# Side-chain replacements in a minibinder against the phosphatase YihX

The target is alpha-D-glucose-1-phosphate phosphatase YihX from Planctomycetota.

Target sequence: MTTSFLYFDLGNVLLKFNNERAIRQVADLTGADHDQLAALMAGEREQDGLQWRFEAGEFSDDEFFEIVCREFSIAPDRAAFEVAASDMFEPIAESFALIPQLKAAGHRLGILSNTNAIHWRFLLDGRFAVLNDQFAEYVTSFDAQSMKPDRRIYDVAIEQAGVPASEVFFVDDKLVNVEGALAAGLDAVQYIGHEQLLFDLAARGIEVPC

Starting binder sequence: SDNLTPEEQAARDRHVVAYFLRQLALFEQLVNSLGNPKAKAKFDVLKAEALRKVKDPAQFHKDVDQIVRDFVAILH

Predicted starting complex, target first:
């Protein structure tokens, strides 16, 4: 088994996130009703919600902002809105420590994430230097216009890695996304926790300094 | 909320066991490929202990971090 490129999911792998905190912060900023905002974002089913559709690339960040502003008859400062919608991520400390160790060991790393342009701008603005400095490739759902576990986003990830699919490793906390990667020909594992990830990497001959 | 019901916890615990056993099989292949009798002996002891512990998934979930650390230590 040869691993030539490692992709990491963001949510619950590198970062904790709290969508309820984001909703509260936006509601506080704008005066929009908290429960109505939460309902708009989540939808009756996940795939019907505004957040899922935005992350799938159905509309731009400008269109997303206009939709929200129109729905609640609000006109917040755009930069303040983006911060309020995004300031709910926290590093998973063990994951953030692992990434530089893997890079220092000579591994090529990437991010493969279902995310949106507003969160992405916030995450990559330098506040989390590990995200800016350690990764060779970024694959996001809004840019690819494809959500994990759909095949297309994995094909984009393989192309950007520039190696055979079987040499691309991927870790995600959601089993359906792992299964999608396996079906696309990647090697993939579910993120259960940090120690299990170290075990899974070790089984592939990938060790990090103590 | 991230709170799990007792039924959801039991399903998670069984999933963690099944996942571990699949990865353990891959790790065993690596250990066997090293051709190192000391590493193989340590692995066999740890495997026997882990296989006893997976019979109680709830307790295994609590112990799994230490269990996998012990396996990784074989390679050091």
């Amino acid at each position: 088994m040869t691993t030539s490129f490692l992709y990491f999911d963001l949510g619950n792998v590198l970062l904790k996130f709290n969508n309820e905190r984001a909703i509260r912060q936006v509601a506080d900023l704008t005066g929009a009703d908290h429960d109505q905002l939460a309902a708009l974002m989540a939808g009756e089913r996940e795939q019907d919600g505004l957040q899922w559709r935005f992350e799938a690339g159905e509309f731009s960040d400008d269109e997303f902002f206009e939709i929200v502003c129109r729905e609640f008859s609000i006109a917040p400062d755009r930069a303040a809105f983006e911060v309020a919608a995004s300031d709910m991520f926290e590093p998973i400390a063990e994951s953030f420590a692992l990434i530089p160790q893997l890079k220092a060991a000579g591994h090529r790393l990437g991010i493969l994430s279902n995310t949106n342009a507003i969160h992405w701008r916030f995450l990559l603005d330098g506040r989390f230097a590990v995200l800016n400095d350690q990764f060779a490739e970024y694959v996001t759902s809004f840019d690819a216009q494809s959500m994990k576990p759909d095949r297309r986003i994995y094909d984009v990830a393989i192309e950007q890695a520039g190696v055979p699919a079987s040499e691309v490793f991927f870790v995600d906390d959601k089993l359906v996304n792992v299964e999608g990667a396996l079906a696309a020909g990647l090697d993939a594992v579910q993120y259960i926790g940090h120690e299990q990830l170290l075990f899974d990497l070790a089984a592939r001959g990938i060790e990090v300094p103590c | 909320s991230d709170n799990l019901t007792p039924e959801e916890q039991a399903a998670r615990d069984r999933h963690v066991v099944a996942y571990f056993l699949r990865q353990l099989a891959l790790f065993e292949q690596l250990v066997n490929s090293l051709g190192n009798p000391k590493a193989k002996a340590k692995f066999d002891v740890l495997k026997a202990e882990a296989l006893r512990k997976v019979k109680d998934p709830a307790q295994f979930h609590k112990d799994v971090d230490q269990i996998v650390r012990d396996f990784v230590a074989i390679l050091h």

All structures and effects on binding described here are computational predictions, not measurements.

1. The first trial, L30I in helix 1 of the binder, is predicted to weaken binding. Leucine and isoleucine both rest against target Ala203, but elsewhere binder Tyr19 loses its hydrogen bond to the backbone of target Gln190. Isoleucine branches closer to the main chain than leucine does, which may alter how the helix sits. The starting design remains the incumbent, the best design so far and the basis for the next trial.

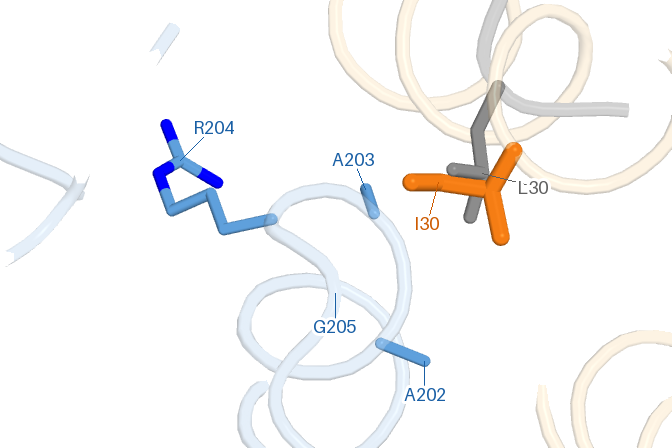
L30I beside target Ala202, Ala203, Arg204 and Gly205, with the old side chain in gray, the new one in orange and target residues in blue. Dashes in these pictures mark polar contacts in a single prediction; the text goes by what most predictions agree on, which may be fewer bonds.

2. V64L, in helix 3, comes out ahead in the prediction. Valine only grazes target Gln196, whereas the longer leucine lightly touches both Gln196 and Ile192. Such faint contacts make an incomplete explanation, although the reach toward a nonpolar neighbor and leucine's greater preference for helices may both help. Leu64 is carried forward.

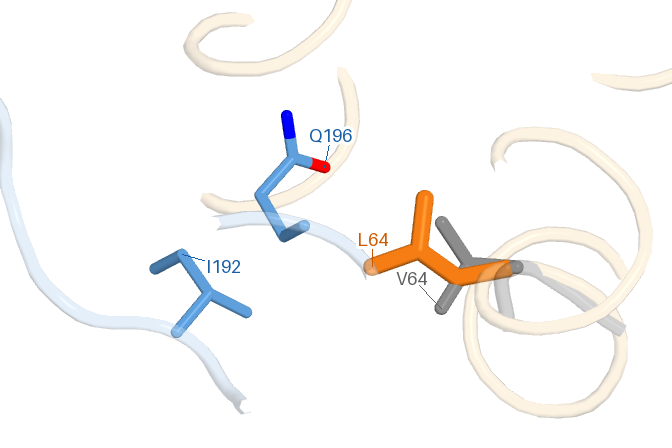
V64L with target Ile192 and Gln196.

3. At the same position, L64W has a strongly negative predicted effect. Tryptophan presses more fully against target Gln196 but loses touch with Ile192, while binder Leu30 gains a contact with target Gly205. A change so far away suggests that the bulky indole is accommodated by shifting the binder, so closer packing need not mean a better fit. The incumbent keeps Leu64.

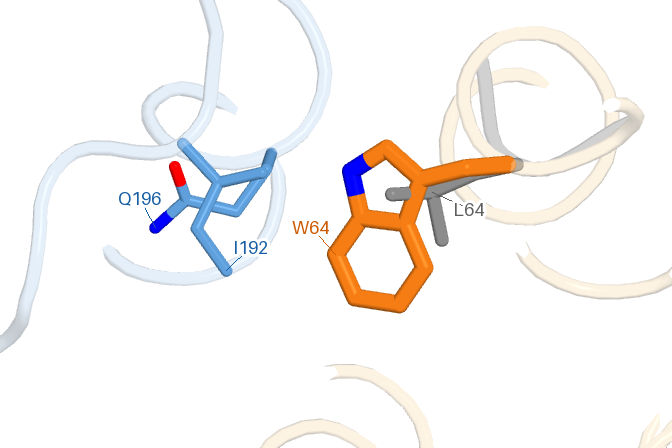
L64W with target Ile192 and Gln196.

4. Q23H, in helix 1, is predicted to destabilize the complex severely. The incumbent's glutamine lies against target Phe199 and Asp200, while histidine merely brushes these residues and Val189. Both side chains are polar, but a short, rigid ring probably cannot follow the surface as a flexible glutamine does. Gln23 stays.

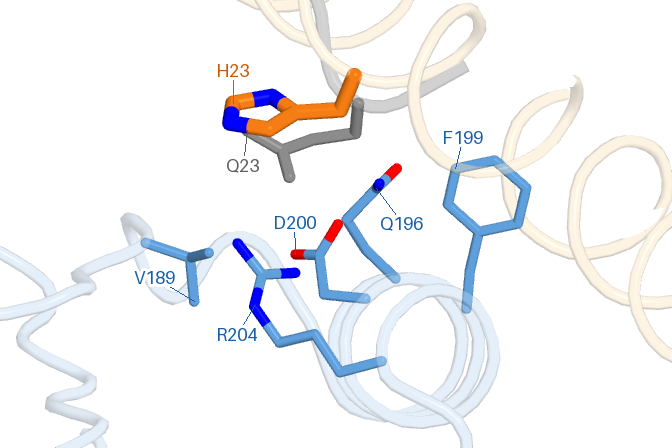
Q23H among target Val189, Gln196, Phe199, Asp200 and Arg204.

5. With F27L, one helical turn farther along, the design comes out behind in the prediction. Phenylalanine covers target Phe199, Ala202 and Ala203, and the smaller leucine no longer reaches Ala202. Other contacts rearrange: binder His15 meets target Leu175, binder Gln23 hydrogen-bonds to target Arg204, and binder Tyr19 trades target Gln196 for Val189. Binder Val72 also leaves Ala202, and binder His76 loses a hydrogen bond to target Glu207. The broad ring seems the better cover for this nonpolar patch, and Phe27 is retained.

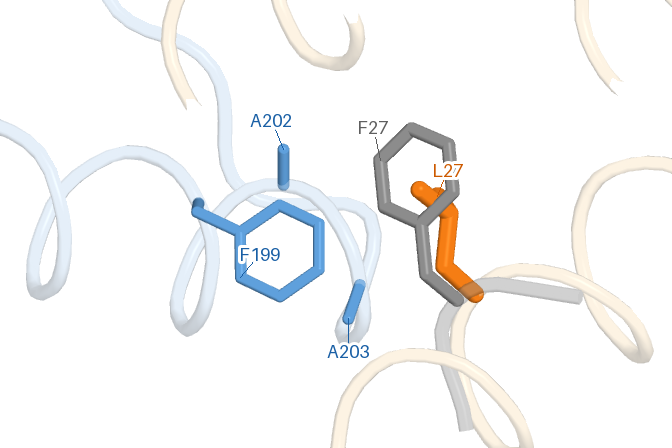
F27L facing target Phe199, Ala202 and Ala203.

6. The replacement R12Y, early in helix 1, is predicted to strengthen binding. Arginine has no lasting partner on the target, whereas tyrosine makes a glancing contact with Ile192, a plausible neighbor for an aromatic ring. Binder His15 now packs against target Leu175 and binder Gln23 hydrogen-bonds to target Arg204, although binder Val72 leaves target Ala202. These indirect changes also appear in trial 5, so they cannot alone explain the gain. The variant becomes the incumbent, carrying R12Y+V64L.

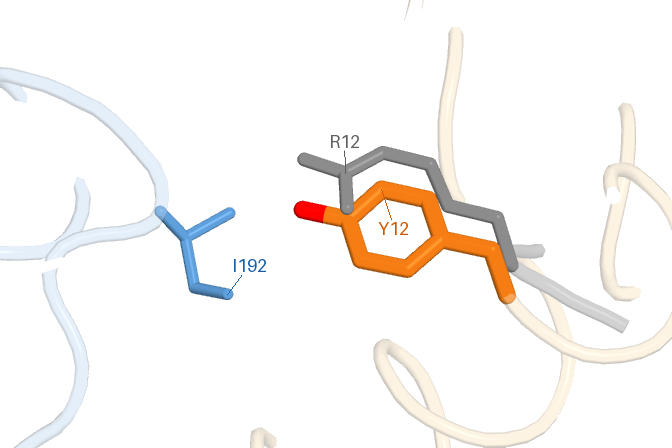
R12Y near target Ile192.

7. Q23L comes out far behind in the prediction. Glutamine packs against target Phe199 and Asp200 and hydrogen-bonds to Arg204. The leucine variant cannot be placed reliably on the target, so its contacts are unknown. A reasonable inference is that a purely nonpolar side chain suits the charged Asp200 and Arg204 poorly, since it would screen them from water without offering a hydrogen bond. The incumbent is unchanged.

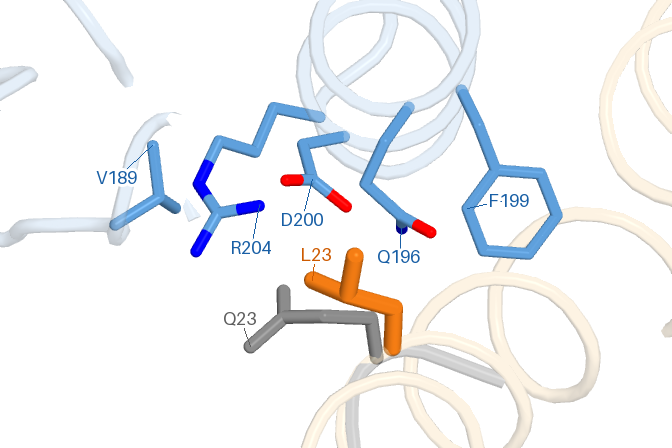
Q23L laid onto the earlier design's pose, with target Val189, Gln196, Phe199, Asp200 and Arg204.

8. F71M, in helix 3, leaves predicted binding about the same. Methionine takes over the phenylalanine's contact with target Phe199, and binder Val72 regains target Ala202. An aromatic ring is apparently not essential here, as a flexible nonpolar chain of similar reach does comparable work. With no clear advantage to the variant, the incumbent keeps Phe71.

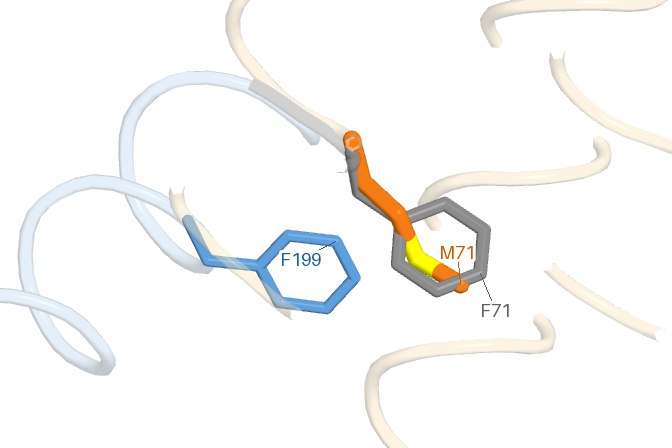
F71M beside target Phe199.

9. For F71Y, the predicted effect is large and negative. The ring still meets target Phe199, but binder Tyr19 loses both its packing against target Gln190 and its hydrogen bond to that residue's backbone. The added hydroxyl, held at the tip of a rigid ring, may lack room or a polar partner and so disturb the seating of helix 1. The replacement is dropped.

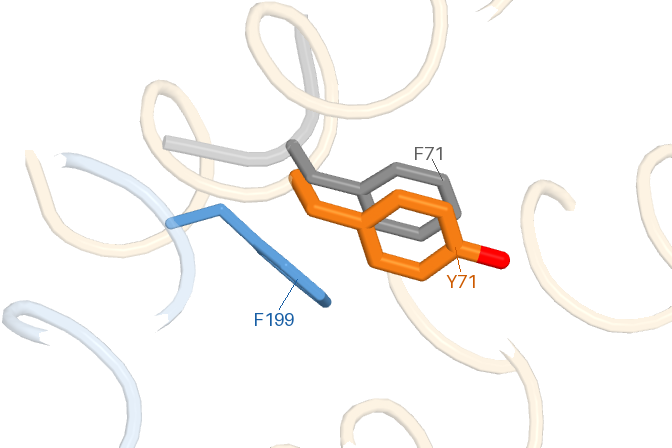
F71Y beside target Phe199.

10. F71N is predicted to weaken binding. Asparagine still touches target Phe199, and binder Val72 regains target Ala202, just as with methionine, so the contacts do not explain the difference. Chemistry offers a likely reason: a small polar amide buries less nonpolar surface and is costly to remove from water. Together, the variants suggest that position 71 prefers a wholly nonpolar side chain. Phe71 remains.

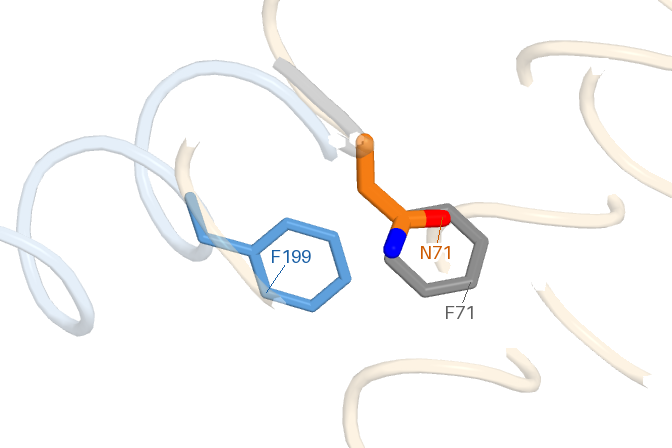
F71N beside target Phe199.

11. Y19H, in helix 1, is predicted to stabilize the complex. Tyrosine packs against target Gln190, Ile192, Gln196 and Asp200, and hydrogen-bonds to Asp200 and the Gln190 backbone. Histidine gives up the backbone bond and the packing against Asp200 but preserves the rest, including the hydrogen bond to Asp200. No new contact accounts for the gain; perhaps the smaller ring fits this largely polar site with less strain. The incumbent now carries R12Y+Y19H+V64L.

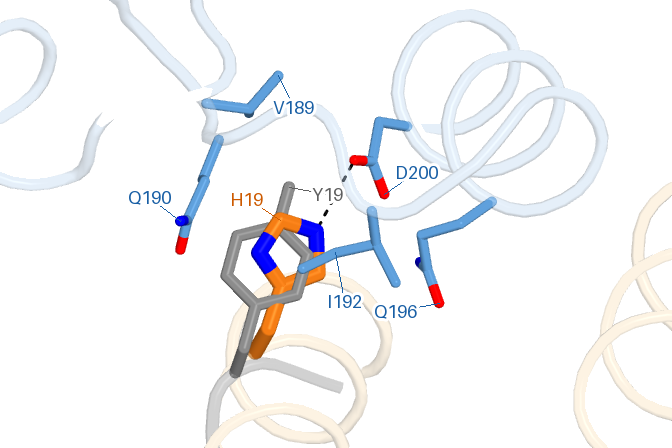
Y19H among target Val189, Gln190, Ile192, Gln196 and Asp200.

12. R69H, in helix 3, comes out about level in the prediction. Arginine lies against target Glu195 and forms a salt bridge with it, whereas histidine scarcely reaches it. Meanwhile, binder Val72 and His76 gain contacts with target Ala202 and Cys210, respectively. These may offset the loss, or the salt bridge may contribute little, as is common where water competes for the charges. Arg69 is kept.

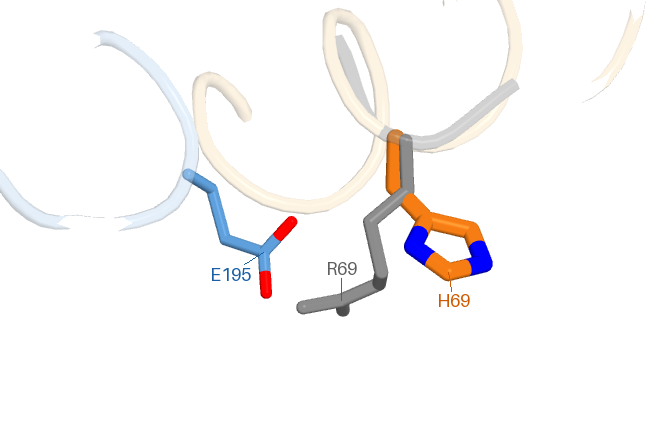
R69H opposite target Glu195.

13. The predicted effect of V72L, also in helix 3, is neutral. Leucine preserves valine's contact with target Phe199 and extends to Leu198. On helix 1, however, binder Leu24 loses target Phe199 and binder Leu30 loses target Ala203. The larger side chain appears to gain packing for one helix at the expense of the other, and the incumbent retains Val72.

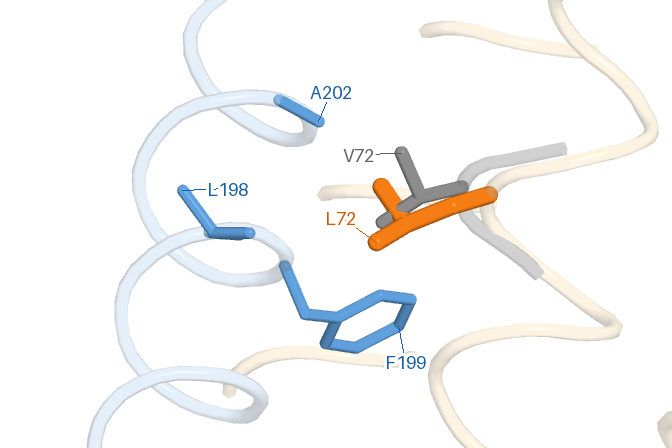
V72L with target Leu198, Phe199 and Ala202.

14. L24M, in helix 1, makes no appreciable difference to predicted binding. Leucine sits against target Phe199, while methionine only skims it. Binder Phe20, Phe27, Val68 and Phe71 are among the other residues around that ring, which may be why loosening this contact costs so little. Leu24 stays.

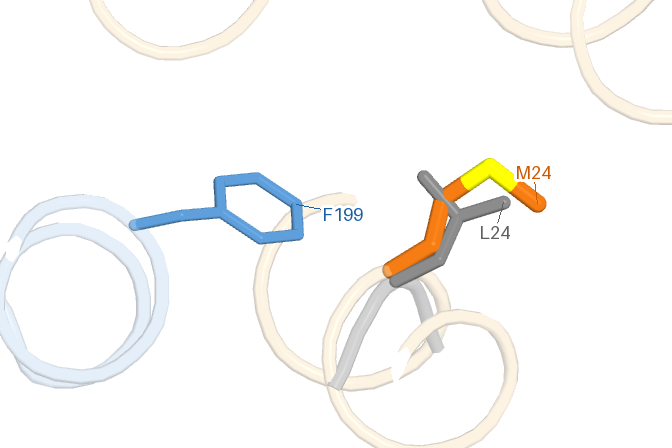
L24M beside target Phe199.

15. L30Y roughly matches the incumbent in the prediction. Leucine's contact with target Ala203 gives way to tyrosine packing against Gly205 and hydrogen-bonding to Glu207, apparently an even exchange. Tyrosine, unlike the isoleucine of trial 1, is unbranched at its beta carbon, so shape near the backbone may matter more here than overall size. The replacement is not carried forward.

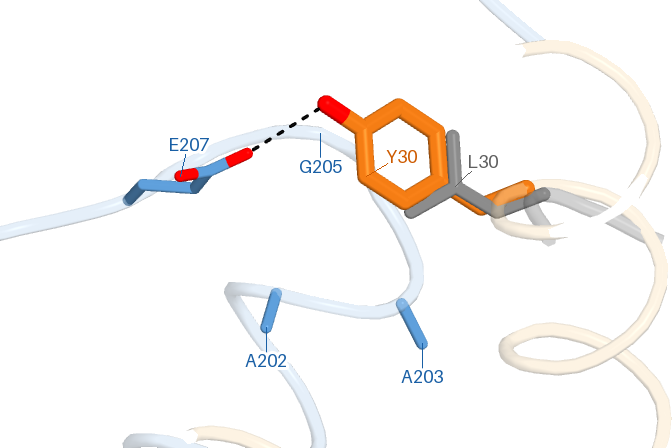
L30Y with target Ala202, Ala203, Gly205 and Glu207.

16. With Q23E, the predicted stability of the complex is essentially unchanged. Glutamate has nearly the shape of glutamine and keeps the packing against target Phe199 and Asp200. The hydrogen bond to target Arg204 becomes a salt bridge, but the new negative charge also lies close to that of Asp200. Attraction and repulsion plausibly cancel, and Gln23 remains.

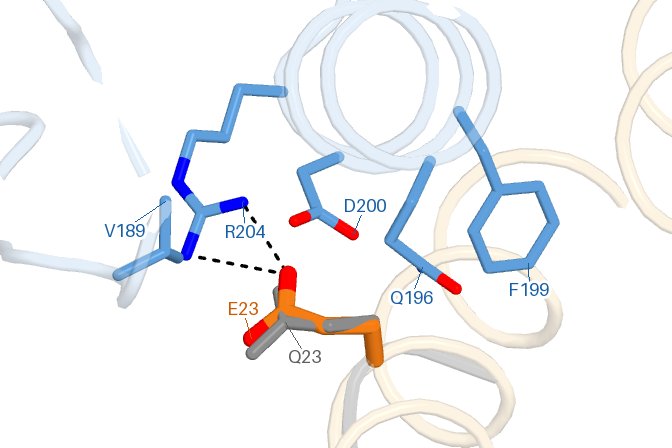
Q23E among target Val189, Gln196, Phe199, Asp200 and Arg204.

The best design of the series is the last incumbent, R12Y+Y19H+V64L. It comes out far ahead of the starting design in the prediction, and its interface is modeled with confidence.

Final binder sequence: SDNLTPEEQAAYDRHVVAHFLRQLALFEQLVNSLGNPKAKAKFDVLKAEALRKVKDPAQFHKDLDQIVRDFVAILH

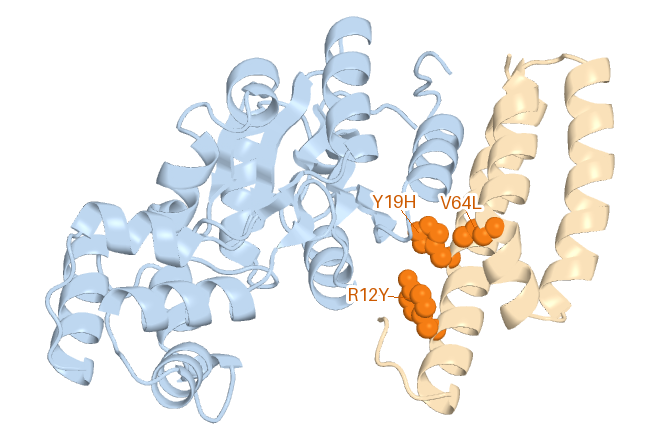
The whole final complex, with the target in pale blue, the binder in pale orange and the side chains of R12Y+Y19H+V64L as orange spheres.

Against this target, the predictions favor a binder whose helices 1 and 3 enclose target Phe199 in nonpolar side chains, here Phe20, Leu24, Phe27, Val68, Phe71 and Val72. Binder position 27 does better with a broad ring that also covers target Ala202 and Ala203, and position 71 accepts phenylalanine or methionine. Near target Ile192, the favored residues are a medium-sized leucine at binder position 64 and tyrosine at position 12, although both touch the target only lightly.

Polar contacts border this core. Binder position 23 calls for the shape and hydrogen-bonding tip of glutamine or glutamate, directed toward target Arg204. Position 19 favors a compact histidine bonded to target Asp200, while binder His15, which is not varied, bonds to target Gln190. Binder positions 24, 69 and 72 each tolerate the one alternative tried, as position 30 tolerates tyrosine, without predicted gain.

The predictions argue against histidine or leucine at binder position 23, tryptophan at 64 and tyrosine at 71, and less strongly against asparagine at 71, leucine at 27 and isoleucine at 30. Throughout, a suitable size and polarity appear to count for more than an added contact.